# Side-chain edits in a minibinder against a bacterial pseudouridine synthase

An arginine projecting from a helix marks the site examined here on a bacterial pseudouridine synthase. Further arginines surround it, interspersed with acidic and nonpolar residues, mostly on loops. The binder is a helical protein of 94 residues.

Target sequence: MSRLILLNKPYGVICQFSGEPGRPTLKDFVAVPGVYAAGRLDTDSEGLLLLTDDGGLQHRITDPRHKLPKTYVVQVEGEPDEAALARLRGGLDLGDFVTRPCEARCISEPDWLWPRDPPVRFRKSVPTSWVEIVLREGKNRQVRRMTAKAGFPTLRLIRVRIGDWSLGGLLPGQWRSEEIAMPAVAAGQRPGPPTGVGRRPRPAGPRGRRP

Starting binder: MTRLERLKKAVEKFENTNEETFDLDADELITDAFDFWLNVVDDDELYAIFVAAIVDLNDFIAKNLLGDPEAKSKLVDKFYSAIDKYEEKEKEKQ

This is the structural model for those sequences.
């Protein structure tokens, strides 16, 4: 059994266990020895971060070939119309790549939403809206780049789901633990990938804590 | 420390960033720039200037442009110019 931690990461928390004085990190919220993040969430993002003590589980979560859907709830500047939503869905040329098709829809302000600390101020003369976006990819800061390219810069970004894992009722800084069954590797039924080449790069050596 | 002072320090750290510290310095700058933009800026011209700088910073980070010193210099200058503009407007209020 592998341990999975589901954390609601607060705004402004650095997604690592070490950092600079005066900047909160994961160690301030998850006092569980032997866990590490399975993926990351930007310091200025909120919501679901997964942590685990098992390199195999980490790989299953983070490997882009698994294409786990990630659901974001995003407060944007402006009021996207249906044409803007269709552009988000259909793929955007960000310059360095073209986004894959995704789901995007306008939603009401979520009724489960916690206040942000520090609070966000909004100009009265500029409306804001909420959009739900589901990606099966996760390039660096992709949601923010997508909404900005569509003309609706991101003001607040919350990840609410990865695959079948969701925030549930977790408030900022809270976490819960789940045990995940990992398939046993049967001899001769699942040959390991070649070392140092191909399928799964793995550090050879005594310091590897990951698969 | 004020939000402005934090932003200025984050720009200076980012200007001096290297391969070892880039991830942290970039995260601090984007966070402090967003925080300043959303919580301090109260002028429509400044609002537009800061959002443009933040969008460019997001692109810089996403494209991993650390190896392009001209791109870094232009971005850093954009933030310094935005801060200077804010400070000019604050002096006019006094």
């Amino acid at each position: 059994m592998s341990r999975l931690i589901l954390l609601n990461k607060p705004y402004g928390v650095i997604c690592q266990f070490s950092g600079e004085p005066g900047r909160p990190t994961l160690k301030d919220f998850v006092a569980v020895p032997g866990v590490y993040a399975a993926g990351r969430l930007d310091t200025d993002s909120e919501g679901l971060l997964l942590l685990t003590d098992d390199g195999g589980l980490q790989h299953r979560i983070t490997d882009p070939r698994h294409k786990l859907p990630k659901t974001y709830v995003v407060q944007v500047e402006g009021e996207p119309d249906e044409a803007a939503l269709a552009r988000l869905r259909g793929g955007l040329d960000l310059g360095d790549f073209v986004t894959r098709p995704c789901e995007a829809r306008c939603i009401s302000e979520p009724d489960w939403l916690w206040p942000r600390d520090p609070p966000v101020r909004f100009r009265k003369s500029v409306p804001t809206s909420w959009v739900e976006i589901v990606l099966r990819e996760g390039k660096n800061r992709q949601v923010r780049r997508m909404t900005a390219k569509a003309g609706f810069p991101t003001l607040r970004l919350i990840r609410v789901r990865i695959g079948d894992w969701s925030l549930g009722g977790l408030l900022p800084g809270q976490w819960r633990s789940e045990e995940i069954a990992m398939p046993a590797v049967a001899a001769g039924q699942r040959p390991g990938p070649p070392t140092g080449v191909g399928r799964r790069p793995r550090p050879a050596g005594p310091r590897g804590r990951r698969p | 420390m004020t939000r402005l002072e934090r932003l200025k320090k984050a720009v200076e750290k980012f200007e001096n960033t290297n391969e070892e510290t880039f991830d942290l310095d970039a995260d601090e700058l984007i966070t402090d720039a967003f925080d300043f933009w959303l919580n301090v800026v109260d002028d429509d011209e400044l609002y537009a200037i800061f959002v443009a700088a933040i969008v460019d910073l997001n692109d810089f980070i996403a494209k991993n442009l650390l190896g392009d010193p001209e791109a870094k210099s232009k971005l850093v200058d954009k933030f310094y110019s935005a801060i200077d503009k804010y400070e000019e407007k604050e002096k006019e209020k006094q």

Every structure and outcome below reflects how a computational model sees the interface, and none was measured in a laboratory. All edits are to the binder, and each mutant is compared with the parent, the best design up to that point.

## Aspartate 27 to glutamate, phenylalanine 34 to tryptophan, valine 41 to isoleucine

The calculation strongly disfavors changing aspartate 27 to glutamate, phenylalanine 34 to tryptophan and valine 41 to isoleucine together. In the parent, Asp27 and Phe34 lie on the second helix, resting against target Thr43 and grazing target Tyr11 respectively, while loop residue Val41 has a backbone hydrogen bond with target Arg123. The mutant cannot be placed reliably on the target. Each edit adds bulk, so crowding is plausible, but none can be blamed individually.

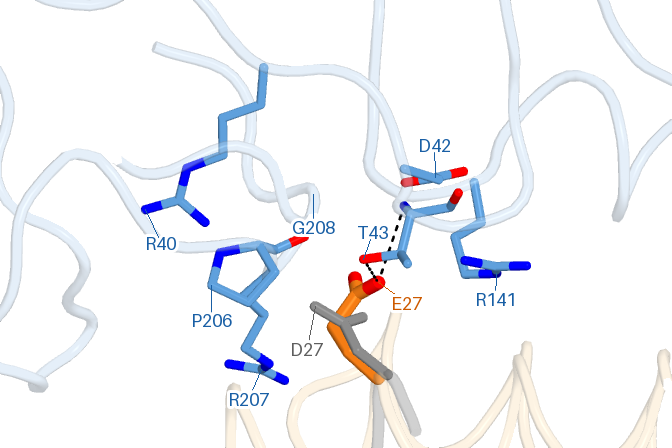
Aspartate 27 to glutamate, with the old side chain gray, the new one orange, and target residues including Arg40, Asp42, Thr43 and Arg141 blue. Each close-up shows one of several predicted models, with close polar atoms joined by dashes; the description keeps to bonds found in a majority of the models.

## Leucine 38 to tryptophan

Leucine 38 to tryptophan is disfavored. On the second helix, the leucine nestles against target Val120 and Leu155, whereas the mutant has no dependable binding geometry. This aliphatic patch may be too confined for a broad indole ring.

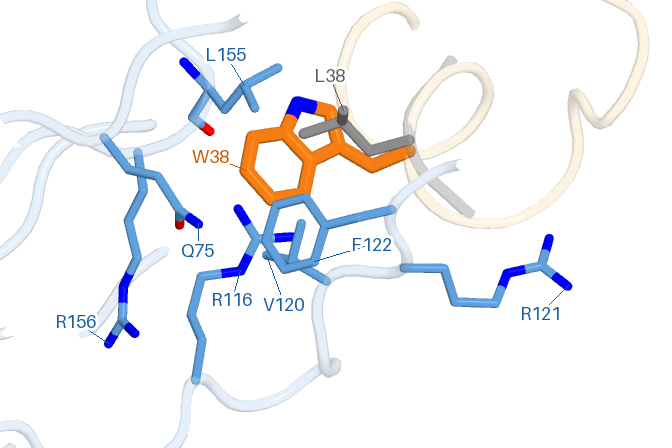
Leucine 38 to tryptophan, overlaid on the parent's pose, near target Val120, Arg121, Phe122 and Leu155.

## Aspartate 59 to tryptophan

Aspartate 59 to tryptophan is heavily disfavored by the calculation. The aspartate reaches from the third helix to form a salt bridge with target Arg145, and with tryptophan there the model finds no convincing complex. Lost charge pairing, added bulk or both could be responsible.

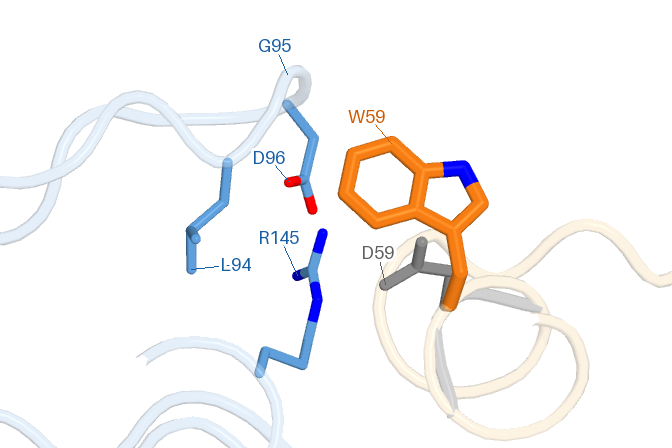
Aspartate 59 to tryptophan, overlaid on the parent's pose, beside target Leu94, Gly95, Asp96 and Arg145.

## Aspartate 35 to proline

The calculation disfavors aspartate 35 to proline. Although Asp35 only brushes target Tyr11 and Pro118, its replacement leaves the binder's position uncertain. Proline lacks the amide hydrogen needed within a helix and probably distorts the second helix here.

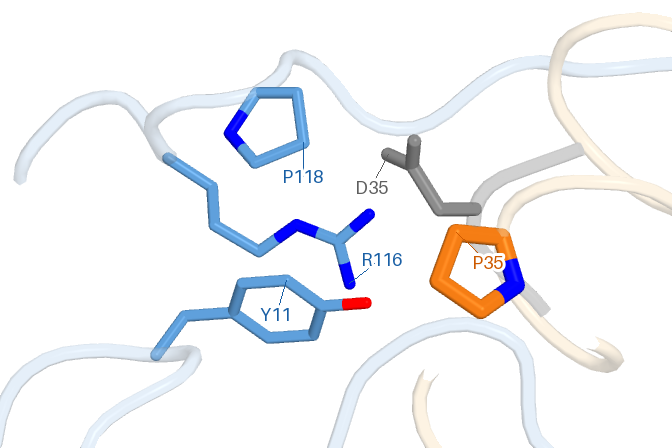
Aspartate 35 to proline, with target Tyr11, Arg116 and Pro118.

## Arginine 3 to tryptophan

Changing arginine 3 to tryptophan is disfavored. This first-helix arginine makes only glancing contact with target Pro118, yet the mutant yields no trustworthy arrangement of the chains. The contacts do not explain the result.

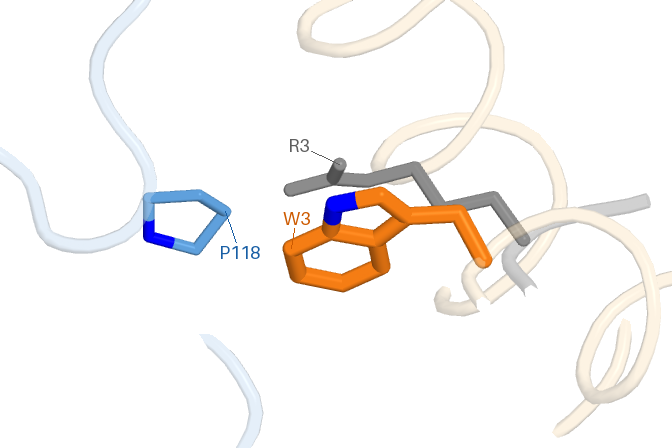
Arginine 3 to tryptophan, near target Pro118.

## Glutamate 28 to tyrosine

The calculation is essentially indifferent to glutamate 28 to tyrosine, and the parent is retained. From the second helix, Glu28 lies against target Arg23 and forms a salt bridge with it. Tyrosine gives up the charge pairing but keeps the packing, extends it to target Ile14 and Glu20, and hydrogen bonds to the latter's backbone. Binder Phe34 also settles against target Leu155. These gains appear to offset the lost bridge.

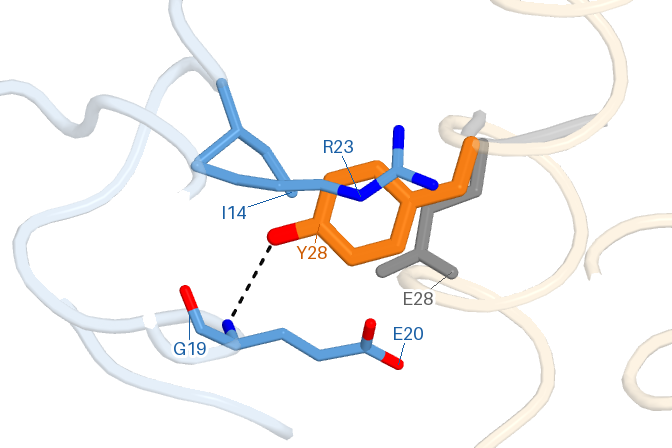
Glutamate 28 to tyrosine, with target Ile14, Gly19, Glu20 and Arg23.

## Arginine 6 to tryptophan, tryptophan 37 to arginine, asparagine 39 to glutamine

A mutant combining arginine 6 to tryptophan, tryptophan 37 to arginine and asparagine 39 to glutamine is disfavored. The parent's Arg6 has no persistent target contact, but on the second helix Trp37 covers target Leu155 and Asn39 has a backbone hydrogen bond with target Arg121. No reliable complex emerges for the mutant. Putting a charge against leucine is a plausible cause, though the edits are not separated.

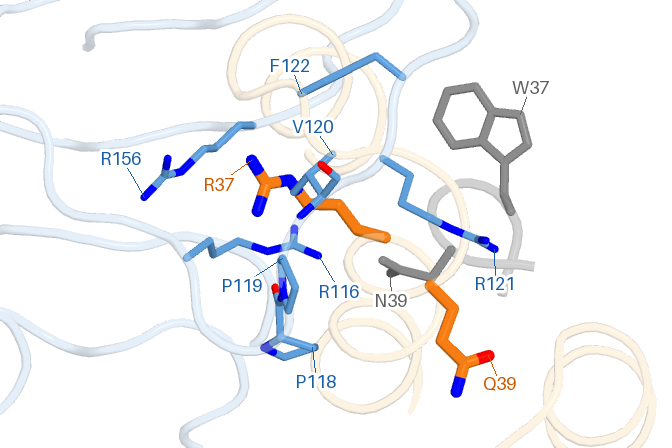
Tryptophan 37 to arginine and asparagine 39 to glutamine, overlaid on the parent's pose, near target Pro118, Val120, Arg121 and Arg156.

## Tyrosine 47 to arginine

Tyrosine 47 to arginine is strongly disfavored. The third-helix tyrosine lies against target Glu77 and Arg123 and hydrogen bonds to the glutamate; without it, the model cannot seat the binder with confidence. Arginine could in principle pair with that glutamate, but it lacks the ring and may be repelled by target Arg123.

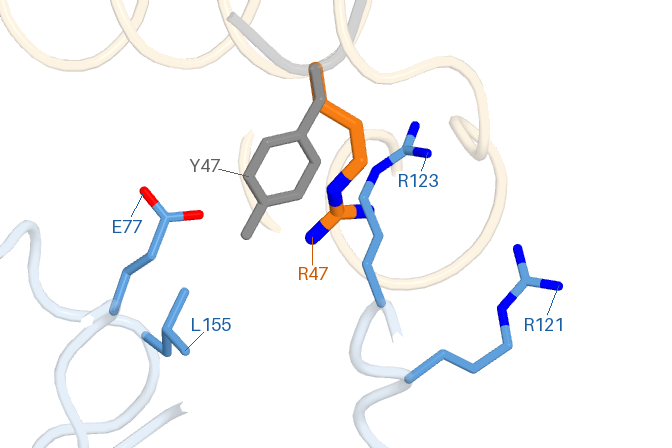
Tyrosine 47 to arginine, overlaid on the parent's pose, with target Glu77, Arg121, Arg123 and Leu155.

## Asparagine 58 to glutamate

The calculation disfavors asparagine 58 to glutamate by a wide margin. Asn58, on the third helix, sits against target Arg141 and Arg144 and hydrogen bonds to the former. An acid might seem well suited to these neighbors, yet the mutant has no well-defined placement. Length and hydrogen-bond geometry may matter more here than opposite charge.

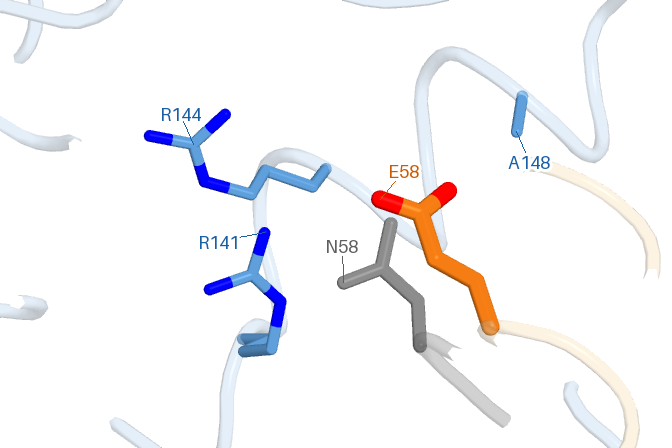
Asparagine 58 to glutamate, beside target Arg141, Arg144 and Ala148.

## Alanine 62 to glycine

Alanine 62 to glycine is strongly favored, and this mutant becomes the parent. The third-helix alanine presses against target Arg145, whereas glycine only skims target Asp96, Asn140 and Arg145, and the binder shifts. Glycine usually costs helix stability, but removing the methyl group may let the whole interface seat better.

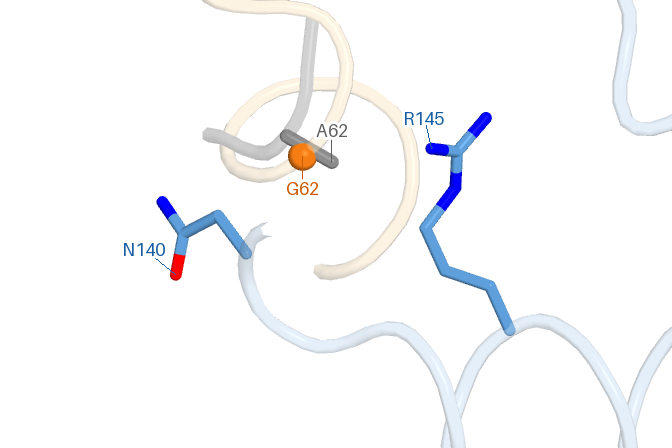
Alanine 62 to glycine, with target Asn140 and Arg145.

## Isoleucine 30 to alanine

The calculation favors isoleucine 30 to alanine, which joins Gly62 in the parent. Both the old and new side chains, on the second helix, make only marginal contact with target Asp44 and Arg141. The binder moves again: its Lys13 gains a salt bridge with target Glu20, and its Asp27 a hydrogen bond to the backbone of target Thr43. Meanwhile, binder Arg6 nears the like charge of target Arg23, and binder Lys63 stops packing against target Arg145. The benefit probably comes from this repositioning.

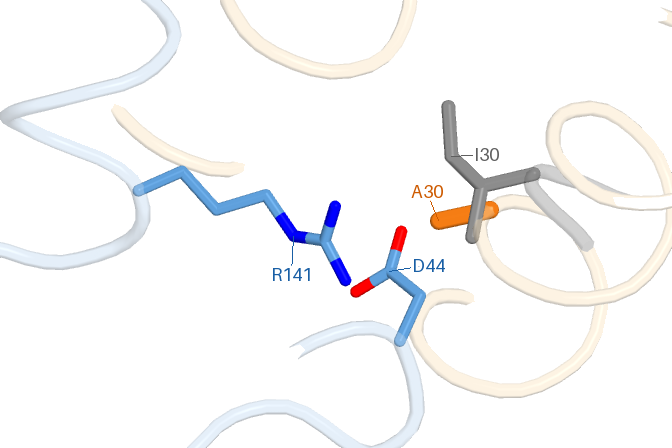
Isoleucine 30 to alanine, near target Asp44 and Arg141.

## Valine 40 to tryptophan, aspartate 42 to tryptophan, aspartate 44 to glutamine

Together, valine 40 to tryptophan, aspartate 42 to tryptophan and aspartate 44 to glutamine are strongly disfavored. In the binder's loop, position 40 loses its backbone hydrogen bond with target Arg121, while position 42 remains at that arginine's fringe. On the third helix, position 44 trades a salt bridge with target Arg123 for a hydrogen bond. Binder Ile61 gains contact with target Asn140, apparently too little to compensate. No single edit is isolated as the cause.

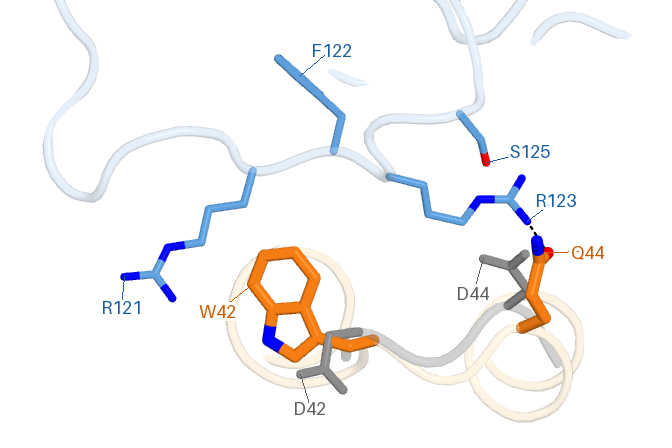
Aspartate 44 to glutamine and aspartate 42 to tryptophan, with target Arg121, Phe122, Arg123 and Ser125.

## Lysine 13 to glutamate

Lysine 13 to glutamate is neither favored nor disfavored, so lysine stays. The first helix's salt bridge with target Glu20 gives way to neighboring negative charges, while binder Thr31 gains a hydrogen bond to the backbone of target Asp44. Either the bridge contributes little or the new bond makes up for it.

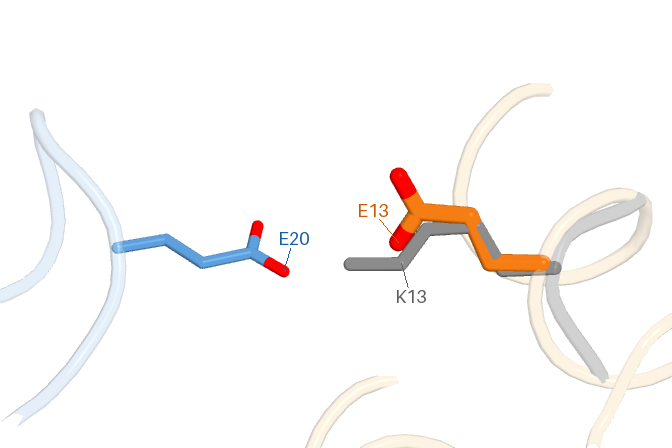
Lysine 13 to glutamate, beside target Glu20.

## Aspartate 59 to lysine

The calculation strongly disfavors aspartate 59 to lysine. The salt bridge disappears, and lysine scarcely reaches target Arg145. Elsewhere, binder Tyr47 loses its packing against target Glu77, although binder Asn39 gains contact with target Pro118. Since tryptophan also fares badly at position 59, the short acidic side chain is probably what matters.

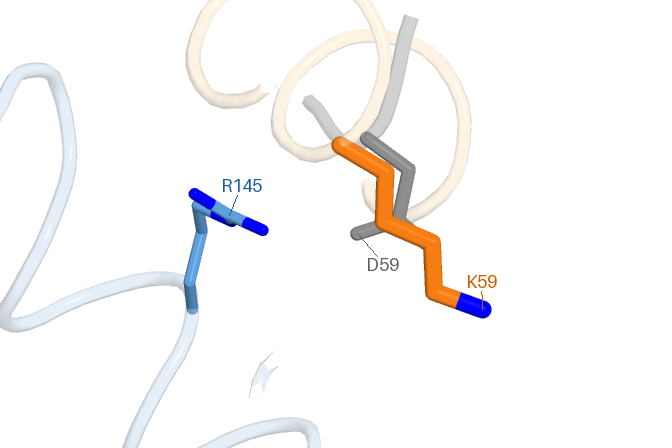
Aspartate 59 to lysine, with target Arg145.

## Threonine 31 to phenylalanine, asparagine 39 to glutamine, valine 51 to tyrosine

The combination of threonine 31 to phenylalanine, asparagine 39 to glutamine and valine 51 to tyrosine is favored and carried forward. On the second helix, Phe31 keeps threonine's contacts with target Thr43 and Asp44 and extends to target Tyr11 and Gly12. Gln39 retains the backbone hydrogen bond with target Arg121 and adds further hydrogen bonding to it. On the third helix, Tyr51 rests on target Pro153, as valine does.

Binder Trp37 gains packing against target Pro153, and binder Val41 against target Arg121 and Phe122. Binder Leu38 loses contact with target Val120, and binder Asp27 loses both a salt bridge with target Arg141 and a like-charge approach to target Asp44. Broader packing may explain the improvement, but the credit belongs to the set, especially as Gln39 also occurs in a disfavored mutant.

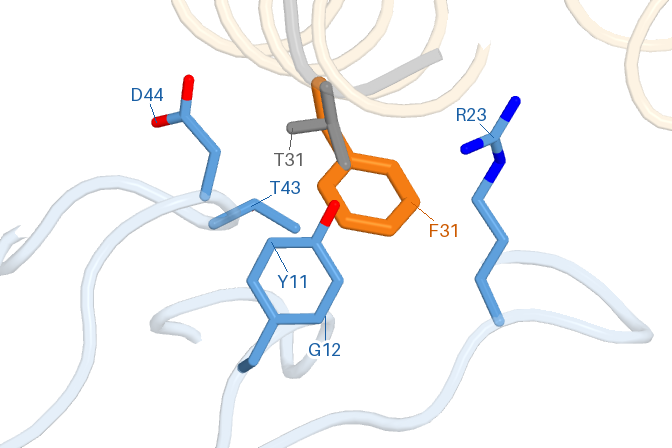
Threonine 31 to phenylalanine, with target Tyr11, Gly12, Arg23, Thr43 and Asp44.

## The design with Ala30, Phe31, Gln39, Tyr51 and Gly62

This last mutant is the best overall. The calculation strongly favors it over the starting binder and predicts its interface with confidence.

Final binder: MTRLERLKKAVEKFENTNEETFDLDADELAFDAFDFWLQVVDDDELYAIFYAAIVDLNDFIGKNLLGDPEAKSKLVDKFYSAIDKYEEKEKEKQ

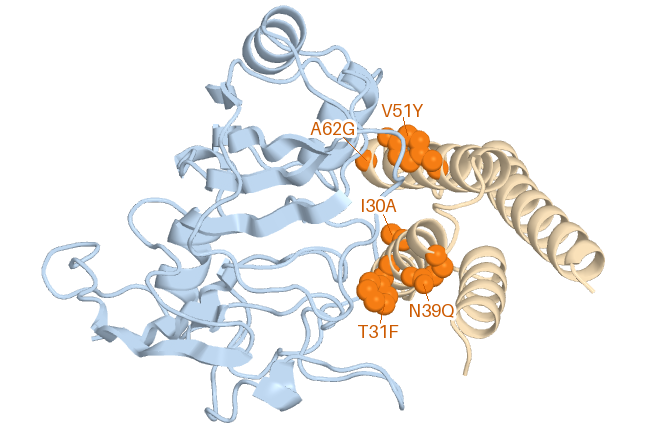
The whole final complex, with the target pale blue, the binder pale orange, and side chains that differ from the start as orange spheres.

The predictions favor a binder that meets this arginine-rich surface with its second and third helices and the loop between them. Single edits point most clearly to a short acid at position 59 for target Arg145, a compact amide at 58 for target Arg141, and tyrosine at 47 for target Glu77 and Arg123. They also favor small residues at 62 and 30, and leucine over tryptophan at 38. Combined edits suggest, less firmly, aromatic rings at 31, 37 and 51, an acid at 44 facing target Arg123, and a loop free of tryptophan.

Binder positions 13 and 28 each tolerate the tested loss of a salt bridge. The predictions weigh against proline within the second helix, tryptophan at 3 or 59, and positive charge at 47 or 59. They also caution against adding an acid merely because arginines are near, as glutamate at 58 illustrates.